Side-chain changes in a minibinder against an archaeal MoaD/ThiS family protein

The site on this MoaD/ThiS family protein, from a Candidatus Bathyarchaeota archaeon, posed a problem of mixed chemistry. Aromatic and aliphatic side chains on its strands and a neighboring helix lay among threonines, basic residues and loop backbone. A binder had to cover the nonpolar surface without stranding polar groups away from water.

Target sequence: MPLVHAKYTVFTLVMTGKYDETIQTEEKTIGGLLDELNKKYPGFKEVFIPPEYKIMNLRTMITVKRVGMPPFGVVDPNTEIKDGDVILFW

Starting sequence of the 64-residue, three-helix binder: SVEEKIERAVSGLVKLIMMKPSDPEEEDRAQMDEAHRLGKELALIDPDIPFRVMDMVDEELKNQ

Backbone model:
């Protein structure tokens, strides 16, 4: 069961009231994680994936820091998440 | 410069975190918009830079 480390800034900081959170999740993708976070913080997913578009909002940025890799930006909600990922929701 | 943008992002985020942002004022919203724009700009240059910014913010908050 992956354990991921969310970091919240700007709008997601306002929405959650936190600048970080450790999340134990069974979701396999960024999109799945956004669904989970949306249940906890209503409206969270819509910042990144507006319901009318089904694709990532180009005005937002999700970046992932993963062990053994350079940090990378997420453009596809089907992007896989892995245990230990640090995920910045900007 | 990138260094100036990093410093501005760190300062802006520290201020936002120090506020109680459940219902931000109009002036605070302008700061939020600027911080968001800087973060996106920095991430396009190098995705590691936003993480560096957050590390710097965390260090600054520990010194409060």
């Amino acid at each position: 069961m992956p354990l991921v480390h969310a970091k919240y800034t700007v709008f997601t900081l306002v929405m959650t009231g936190k600048y970080d959170e450790t999340i134990q999740t069974e979701e396999k993708t960024i999109g799945g994680l956004l669904d989970e976070l949306n249940k906890k913080y209503p409206g969270f997913k819509e910042v990144f994936i507006p319901p009318e578009y089904k694709i990532m909002n180009l005005r937002t940025m999700i970046t992932v820091k993963r062990v053994g890799m350079p940090p990378f930006g997420v453009v596809d909600p089907n992007t896989e998440i892995k245990d230990g990922d640090v995920i910045l929701f900007w | 410069s990138v260094e100036e943008k990093i410093e501005r992002a760190v300062s802006g985020l520290v201020k936002l975190i120090m506020m109680k942002p459940s219902d931000p004022e109009e002036e605070d919203r302008a700061q939020m918009d600027e911080a968001h724009r800087l973060g996106k700009e920095l991430a396009l240059i190098d995705p590691d830079i936003p993480f560096r910014v957050m590390d710097m913010v965390d260090e600054e908050l520990k010194n409060q």

All structures and binding outcomes were computed from models of the complex, not measured.

The first mutant carried Ala43Met in binder helix 2, where alanine touched target Met61. Binding was evaluated for this change, which was predicted to neither help nor hurt, so the starting design was kept. Methionine met the same residue and found no further partner.

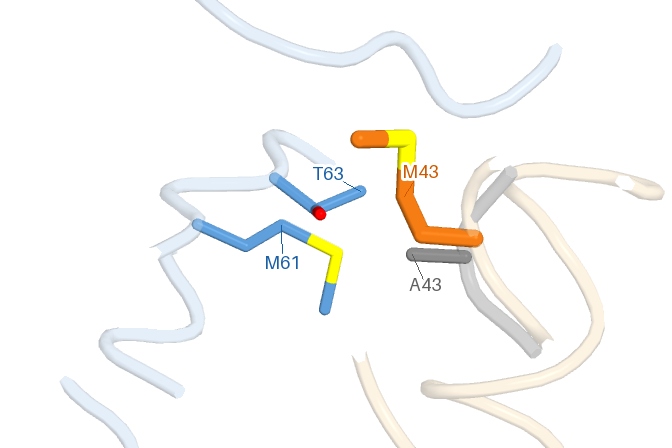
Binder change Ala43Met is shown near target Met61 and Thr63, with the old side chain gray, the new one orange and target residues blue. Throughout, dashed lines are the polar contacts of just the one model drawn; some don't hold up in repeat predictions, and the text doesn't count them.

Pro21Met and Gly39Leu replaced a binder loop proline that grazed target Val14 and a helix 2 glycine that grazed target Trp90. The pair impaired predicted binding and was dropped. The mutant could not be placed reliably on the target, perhaps because leucine crowded the tryptophan.

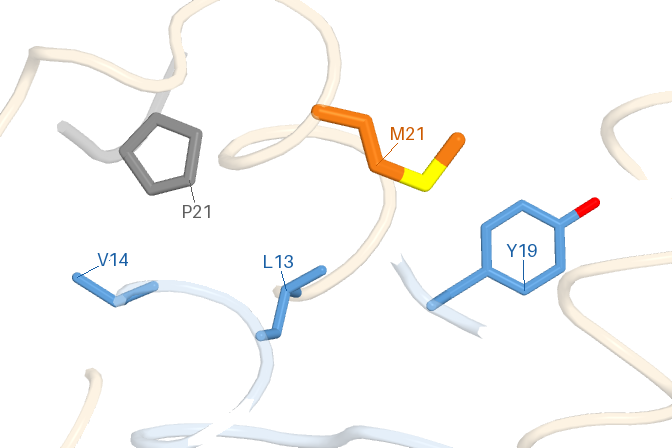
Pro21Met is overlaid on the earlier design's pose, near target Leu13, Val14 and Tyr19.

Pro21Ser altered only that proline near target Val14. Grafting it onto the starting design left the modeled grip essentially unchanged, and it was not kept. Serine made no lasting contact, suggesting that the proline contributed little.

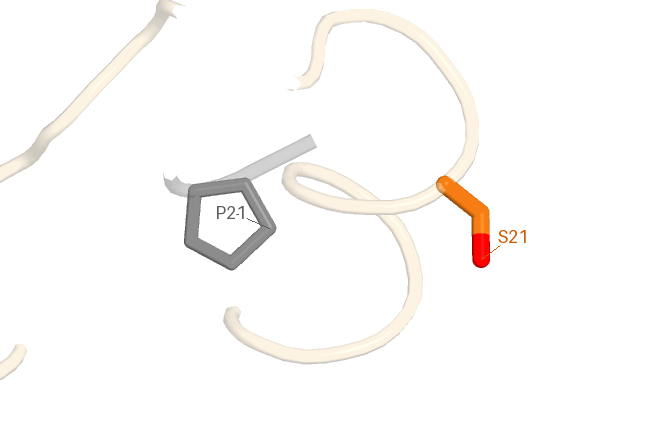
Pro21Ser is shown with the old binder overlaid on the new pose and no target residue close enough to draw.

Phe51Tyr added a hydroxyl to a helix 3 ring seated against target Thr63, Val64, Lys65, Pro71, Val86 and Leu88. Computed binding was similar, and phenylalanine stayed. Tyrosine hydrogen-bonded to target Thr63 and to the backbone of Thr63, Lys65 and Val86, while binder Pro47 lost target Phe72 and binder Met54 lost target Leu88. The new bonds may only have repaid the lost packing and the cost of burying a hydroxyl.

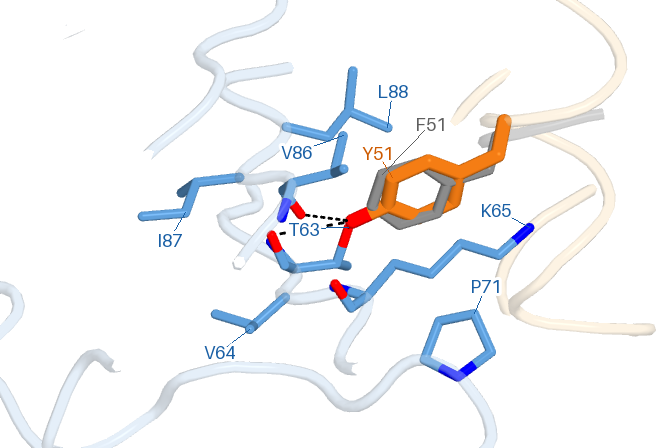
Phe51Tyr is shown among target Thr63, Lys65, Val86 and Leu88.

Asp33Phe and Pro47Ile changed a helix 2 residue at the edge of target Phe11 and a loop residue against target Pro71 and Phe72. The pair did not move predicted binding and was set aside. Phenylalanine met target Phe11, and isoleucine added target Thr63. Other contacts formed too, but binder Leu13 lost its packing and Ala35 its hydrogen bond with target Trp90, possibly canceling the gains.

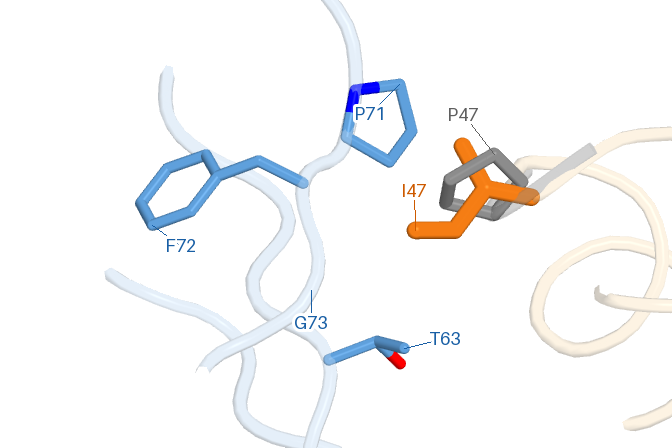
Pro47Ile is shown beside target Thr63, Pro71 and Phe72.

Ala35Glu and Pro50Tyr both bordered target Trp90, which hydrogen-bonded to the alanine's backbone in helix 2 and rested against the proline in helix 3. Grafting them onto the starting design loosened its predicted grip, and neither was kept. No dependable bound arrangement emerged. Either added charge or added bulk near the tryptophan could have been responsible.

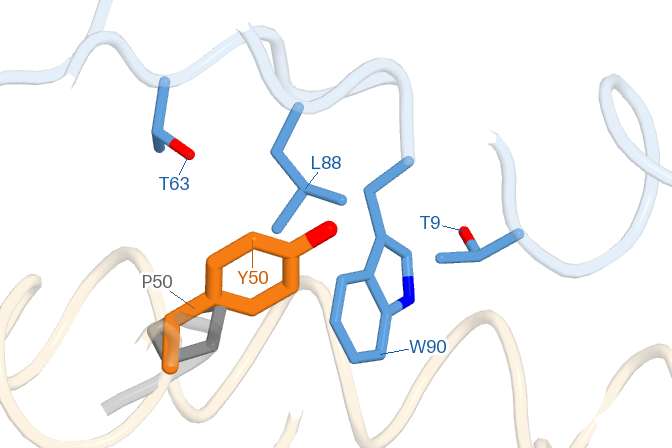
Pro50Tyr is overlaid on the earlier design's pose, near target Thr9, Thr63, Leu88 and Trp90.

Leu13Phe and Pro47Leu replaced a helix 1 leucine touching target Trp90 and the loop proline against target Pro71 and Phe72. They neither helped nor hurt modeled binding and were left out. Phenylalanine added target Thr9 and Val10, while leucine kept the proline's partners. Binder Ala35 lost its bond to target Trp90 and binder Met54 left target Leu88, which may have offset the wider coverage.

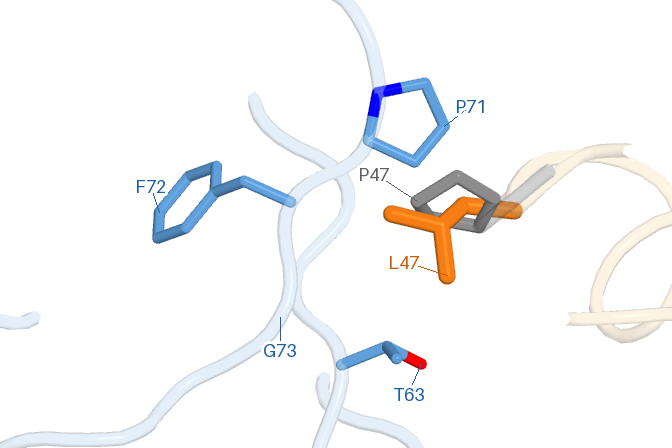
Pro47Leu is shown beside target Thr63, Pro71 and Phe72.

Pro50Asp and Leu61Lys replaced helix 3 residues lying on target Trp90 and Tyr19, respectively. The pair did not shift computed binding and was not retained. Aspartate hydrogen-bonded to target Trp90, and lysine formed a salt bridge with target Asp20. Binder Ala35 and Asp58 lost their hydrogen bonds to the target, so polar interactions seemed largely to have been traded.

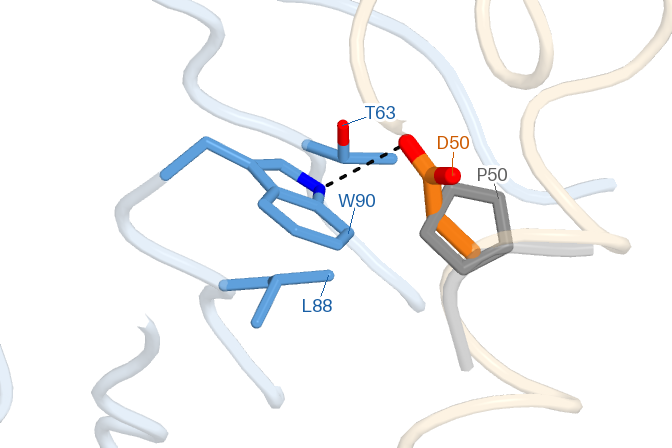
Pro50Asp is shown near target Thr63, Leu88 and Trp90.

Leu13Met and Met54Tyr changed the leucine on target Trp90 and a helix 3 methionine on target Thr9 and Leu88. Adding them left the predicted grip about the same, so the starting design stood. The new methionine reached target Val10, and tyrosine added target Lys7, Tyr8 and a hydrogen bond to the Tyr19 backbone. Binder Asp58 lost its own bond to target Tyr19, perhaps evening the balance.

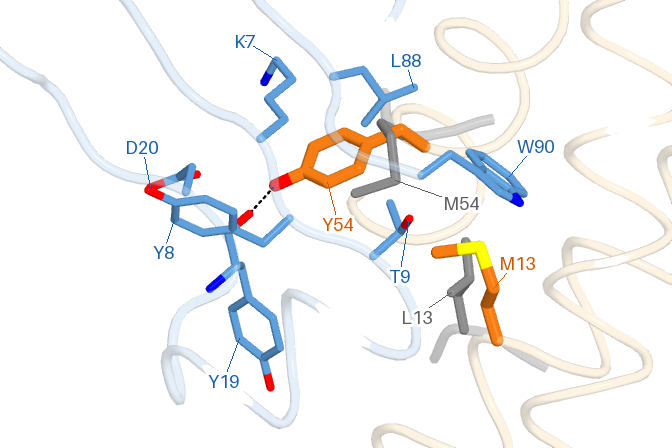
Met54Tyr and Leu13Met are shown near target Lys7, Thr9, Tyr19, Leu88 and Trp90.

Ala35Leu and His36Asp changed adjacent helix 2 residues whose backbones hydrogen-bonded to target Trp90. The histidine also touched target Phe11, Arg59 and Trp90 and bonded to the Arg59 backbone. The pair greatly helped predicted binding, and this mutant became the best design so far. Leucine kept its backbone bond and covered target Val10, while aspartate retained only target Phe11. Binder Leu16 gained target Val10 and Leu13, and binder Lys40 gained target Met61. Better nonpolar packing and a smaller, acidic residue near the target arginine were both plausible causes, but neither change was tested alone.

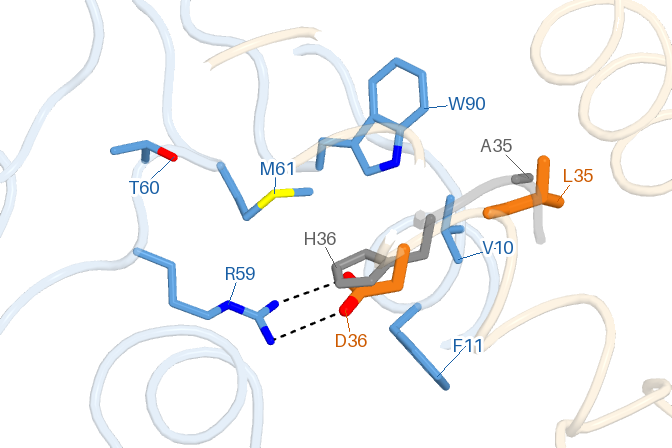
His36Asp and Ala35Leu are shown near target Val10, Phe11, Arg59 and Trp90.

Leu44Tyr and Phe51Arg replaced a helix 2 leucine on target Thr60 and the ring seated on the target strands. They severely impaired predicted binding relative to the best design so far and were discarded. The model gave no reliable placement. Burying a charge beside target Val86 and Leu88 was a likely cost, although the tyrosine could also have contributed.

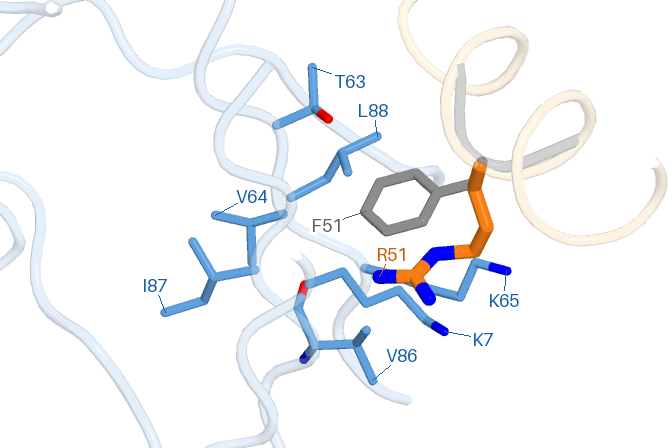
Phe51Arg is overlaid on the earlier design's pose, among target Lys7, Lys65, Val86 and Leu88.

Leu13Met returned alongside Asp48Asn, changing the leucine by target Trp90 and a helix 3 aspartate touching target Pro71. Grafting them onto the best design so far left its modeled grip unchanged, and neither was kept. Methionine touched target Thr9, Val10 and Trp90, and asparagine stayed on target Pro71. As before, extra contacts at binder position 13 brought no evident benefit.

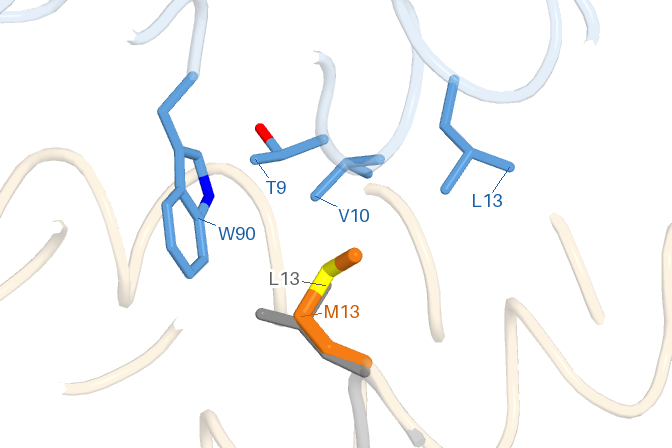
Binder change Leu13Met is shown near target Thr9, Val10, Leu13 and Trp90.

Leu16Tyr and Ala43Glu replaced a helix 1 leucine on target Val10 and Leu13 and an alanine that now only skimmed target Thr60 and Thr63. The pair hurt computed binding and was dropped. Tyrosine merely brushed target Leu13, and glutamate lay against target Met61, which binder Lys40 no longer touched. Lost helix packing or a carboxylate against nonpolar surface could have explained the decline.

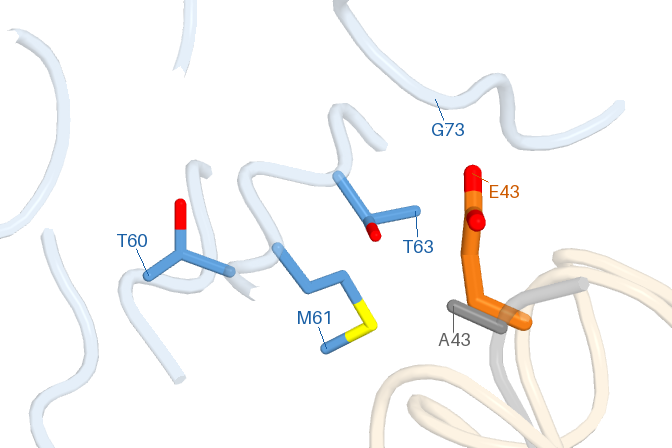
Ala43Glu is shown near target Thr60, Met61 and Thr63.

Leu35Met and Pro50Phe changed the leucine on target Val10 and the proline on target Trp90. They impaired predicted binding and were not carried forward. Both kept the old contacts, with methionine adding packing against target Trp90 and phenylalanine reaching target Leu88, though binder Leu16 lost target Leu13. The contacts did not clearly explain the result, but both mutants with an aromatic ring at position 50 fared worse, hinting at crowding.

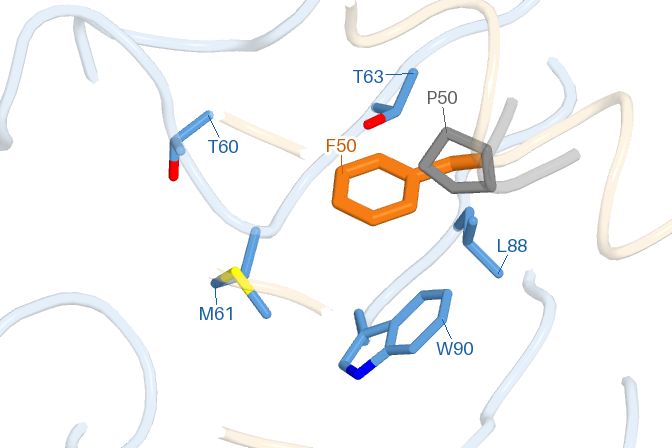
Pro50Phe is shown near target Met61, Thr63, Leu88 and Trp90.

Asp58Met replaced a helix 3 aspartate that by then only grazed target Lys7. Grafting it onto the best design so far improved the predicted grip, and it was kept. Methionine lay against target Tyr19 and binder Phe51 gained target Lys7, although binder Leu16 lost target Val10 and Leu13. A flexible nonpolar chain probably suited the tyrosine ring better than a carboxylate that no longer bonded to it.

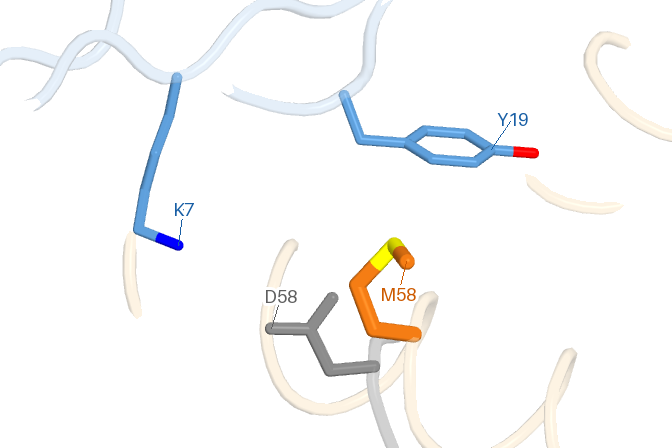
Asp58Met is shown beside target Lys7 and Tyr19.

Asp33Leu and Lys40Arg changed helix 2 residues at the edge of target Phe11 and against target Met61, respectively. Together they helped computed binding, and both joined the best design so far. Leucine covered target Phe11 and Arg59. Arginine ran along target Leu58 through Met61 and hydrogen-bonded to the backbone of Leu58 and Thr60, while binder Leu16 regained target Val10. The several donors of a guanidinium group seemed well matched to this loop.

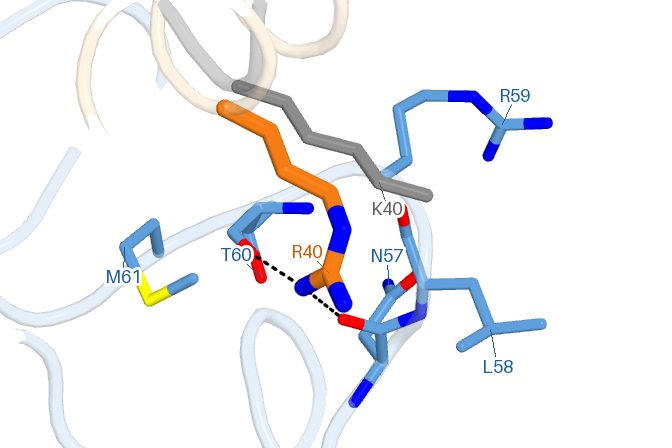
Lys40Arg is shown along target Leu58, Arg59, Thr60 and Met61.

Arg40Lys reverted only the arginine lying along that target loop, leaving binder Leu33 in place. It impaired predicted binding, so arginine stayed. Lysine kept the bond to target Leu58 but lost target Thr60 and Met61. This isolated a contribution from arginine, probably its ability to bridge two backbone sites.

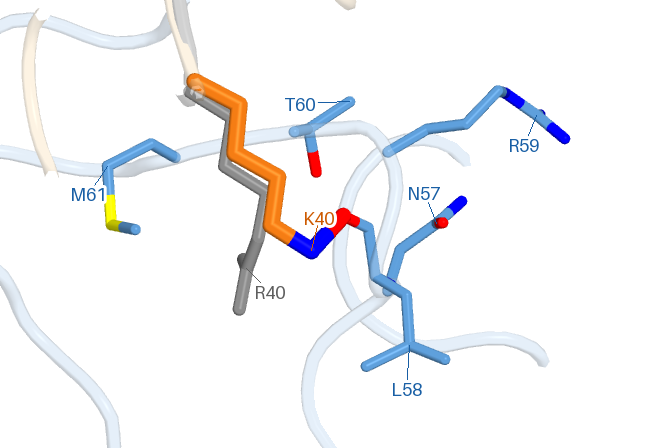
Arg40Lys is shown along target Leu58, Arg59, Thr60 and Met61.

Asp48Glu and Met54Asn replaced an aspartate that touched target Pro71 and formed a salt bridge with target Lys65, and a methionine on target Thr9, Leu88 and Trp90. Adding them greatly loosened the modeled grip, and they were rejected. Glutamate lost the salt bridge, asparagine retained only target Leu88, and binder Asp36 and Arg40 lost some loop contacts. A short polar residue on nonpolar surface and a broken ion pair were both plausible causes.

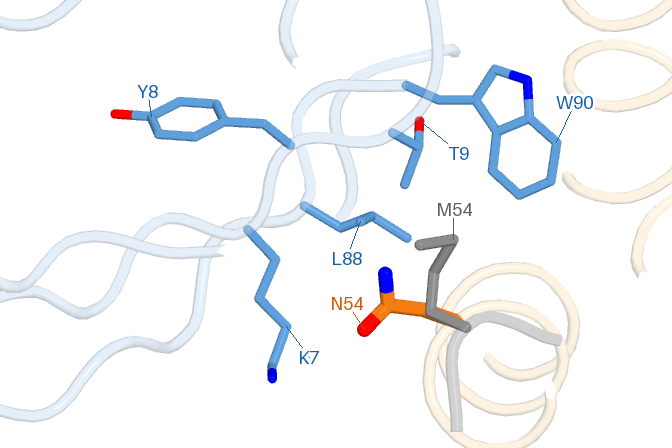
Met54Asn is shown near target Thr9, Leu88 and Trp90.

The best design overall carried Asp33Leu, Ala35Leu, His36Asp, Lys40Arg and Asp58Met. It was predicted to bind far better than the starting design, and its interface was modeled with confidence.

Final sequence: SVEEKIERAVSGLVKLIMMKPSDPEEEDRAQMLELDRLGRELALIDPDIPFRVMDMVMEELKNQ

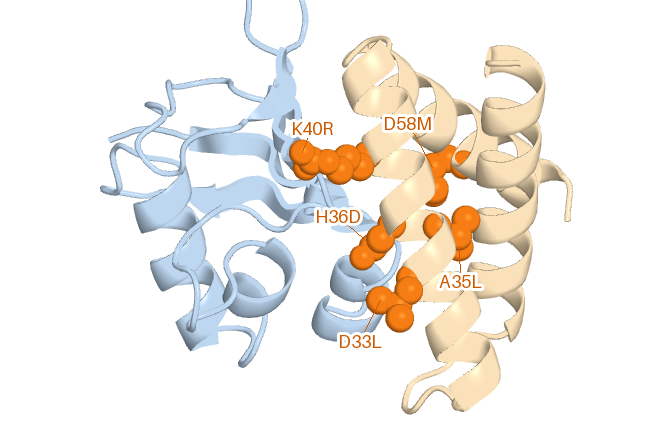
The whole final complex is shown with the target pale blue, the binder pale orange and the side chains that differ from the start as orange spheres.

Taken together, the predictions favored nonpolar coverage of target Val10, Phe11, Tyr19 and Trp90, with a few well-placed polar partners. On binder helix 2, this meant Met32, Leu33 and Leu35 around target Val10 and Phe11, Asp36 near target Arg59, and arginine rather than lysine at position 40 to bond to the loop backbone. On helix 3, it meant an aromatic ring at 51 and a large, mostly nonpolar residue at 54 over the target strands, aspartate at 48 near target Lys65, and methionine at 58 on target Tyr19. Of the retained changes, only Lys40Arg and Asp58Met were supported individually.

The predictions disfavored mutants with a charge at binder position 35, 43 or 51, an aromatic ring at 16 or 50, bulk at 39, or a short polar residue at 54, although each was tested alongside a second change. The substitutions tried at binder positions 13, 21 and 47 offered no predicted gain, and new hydrogen bonds appeared to help little when existing contacts were lost in exchange.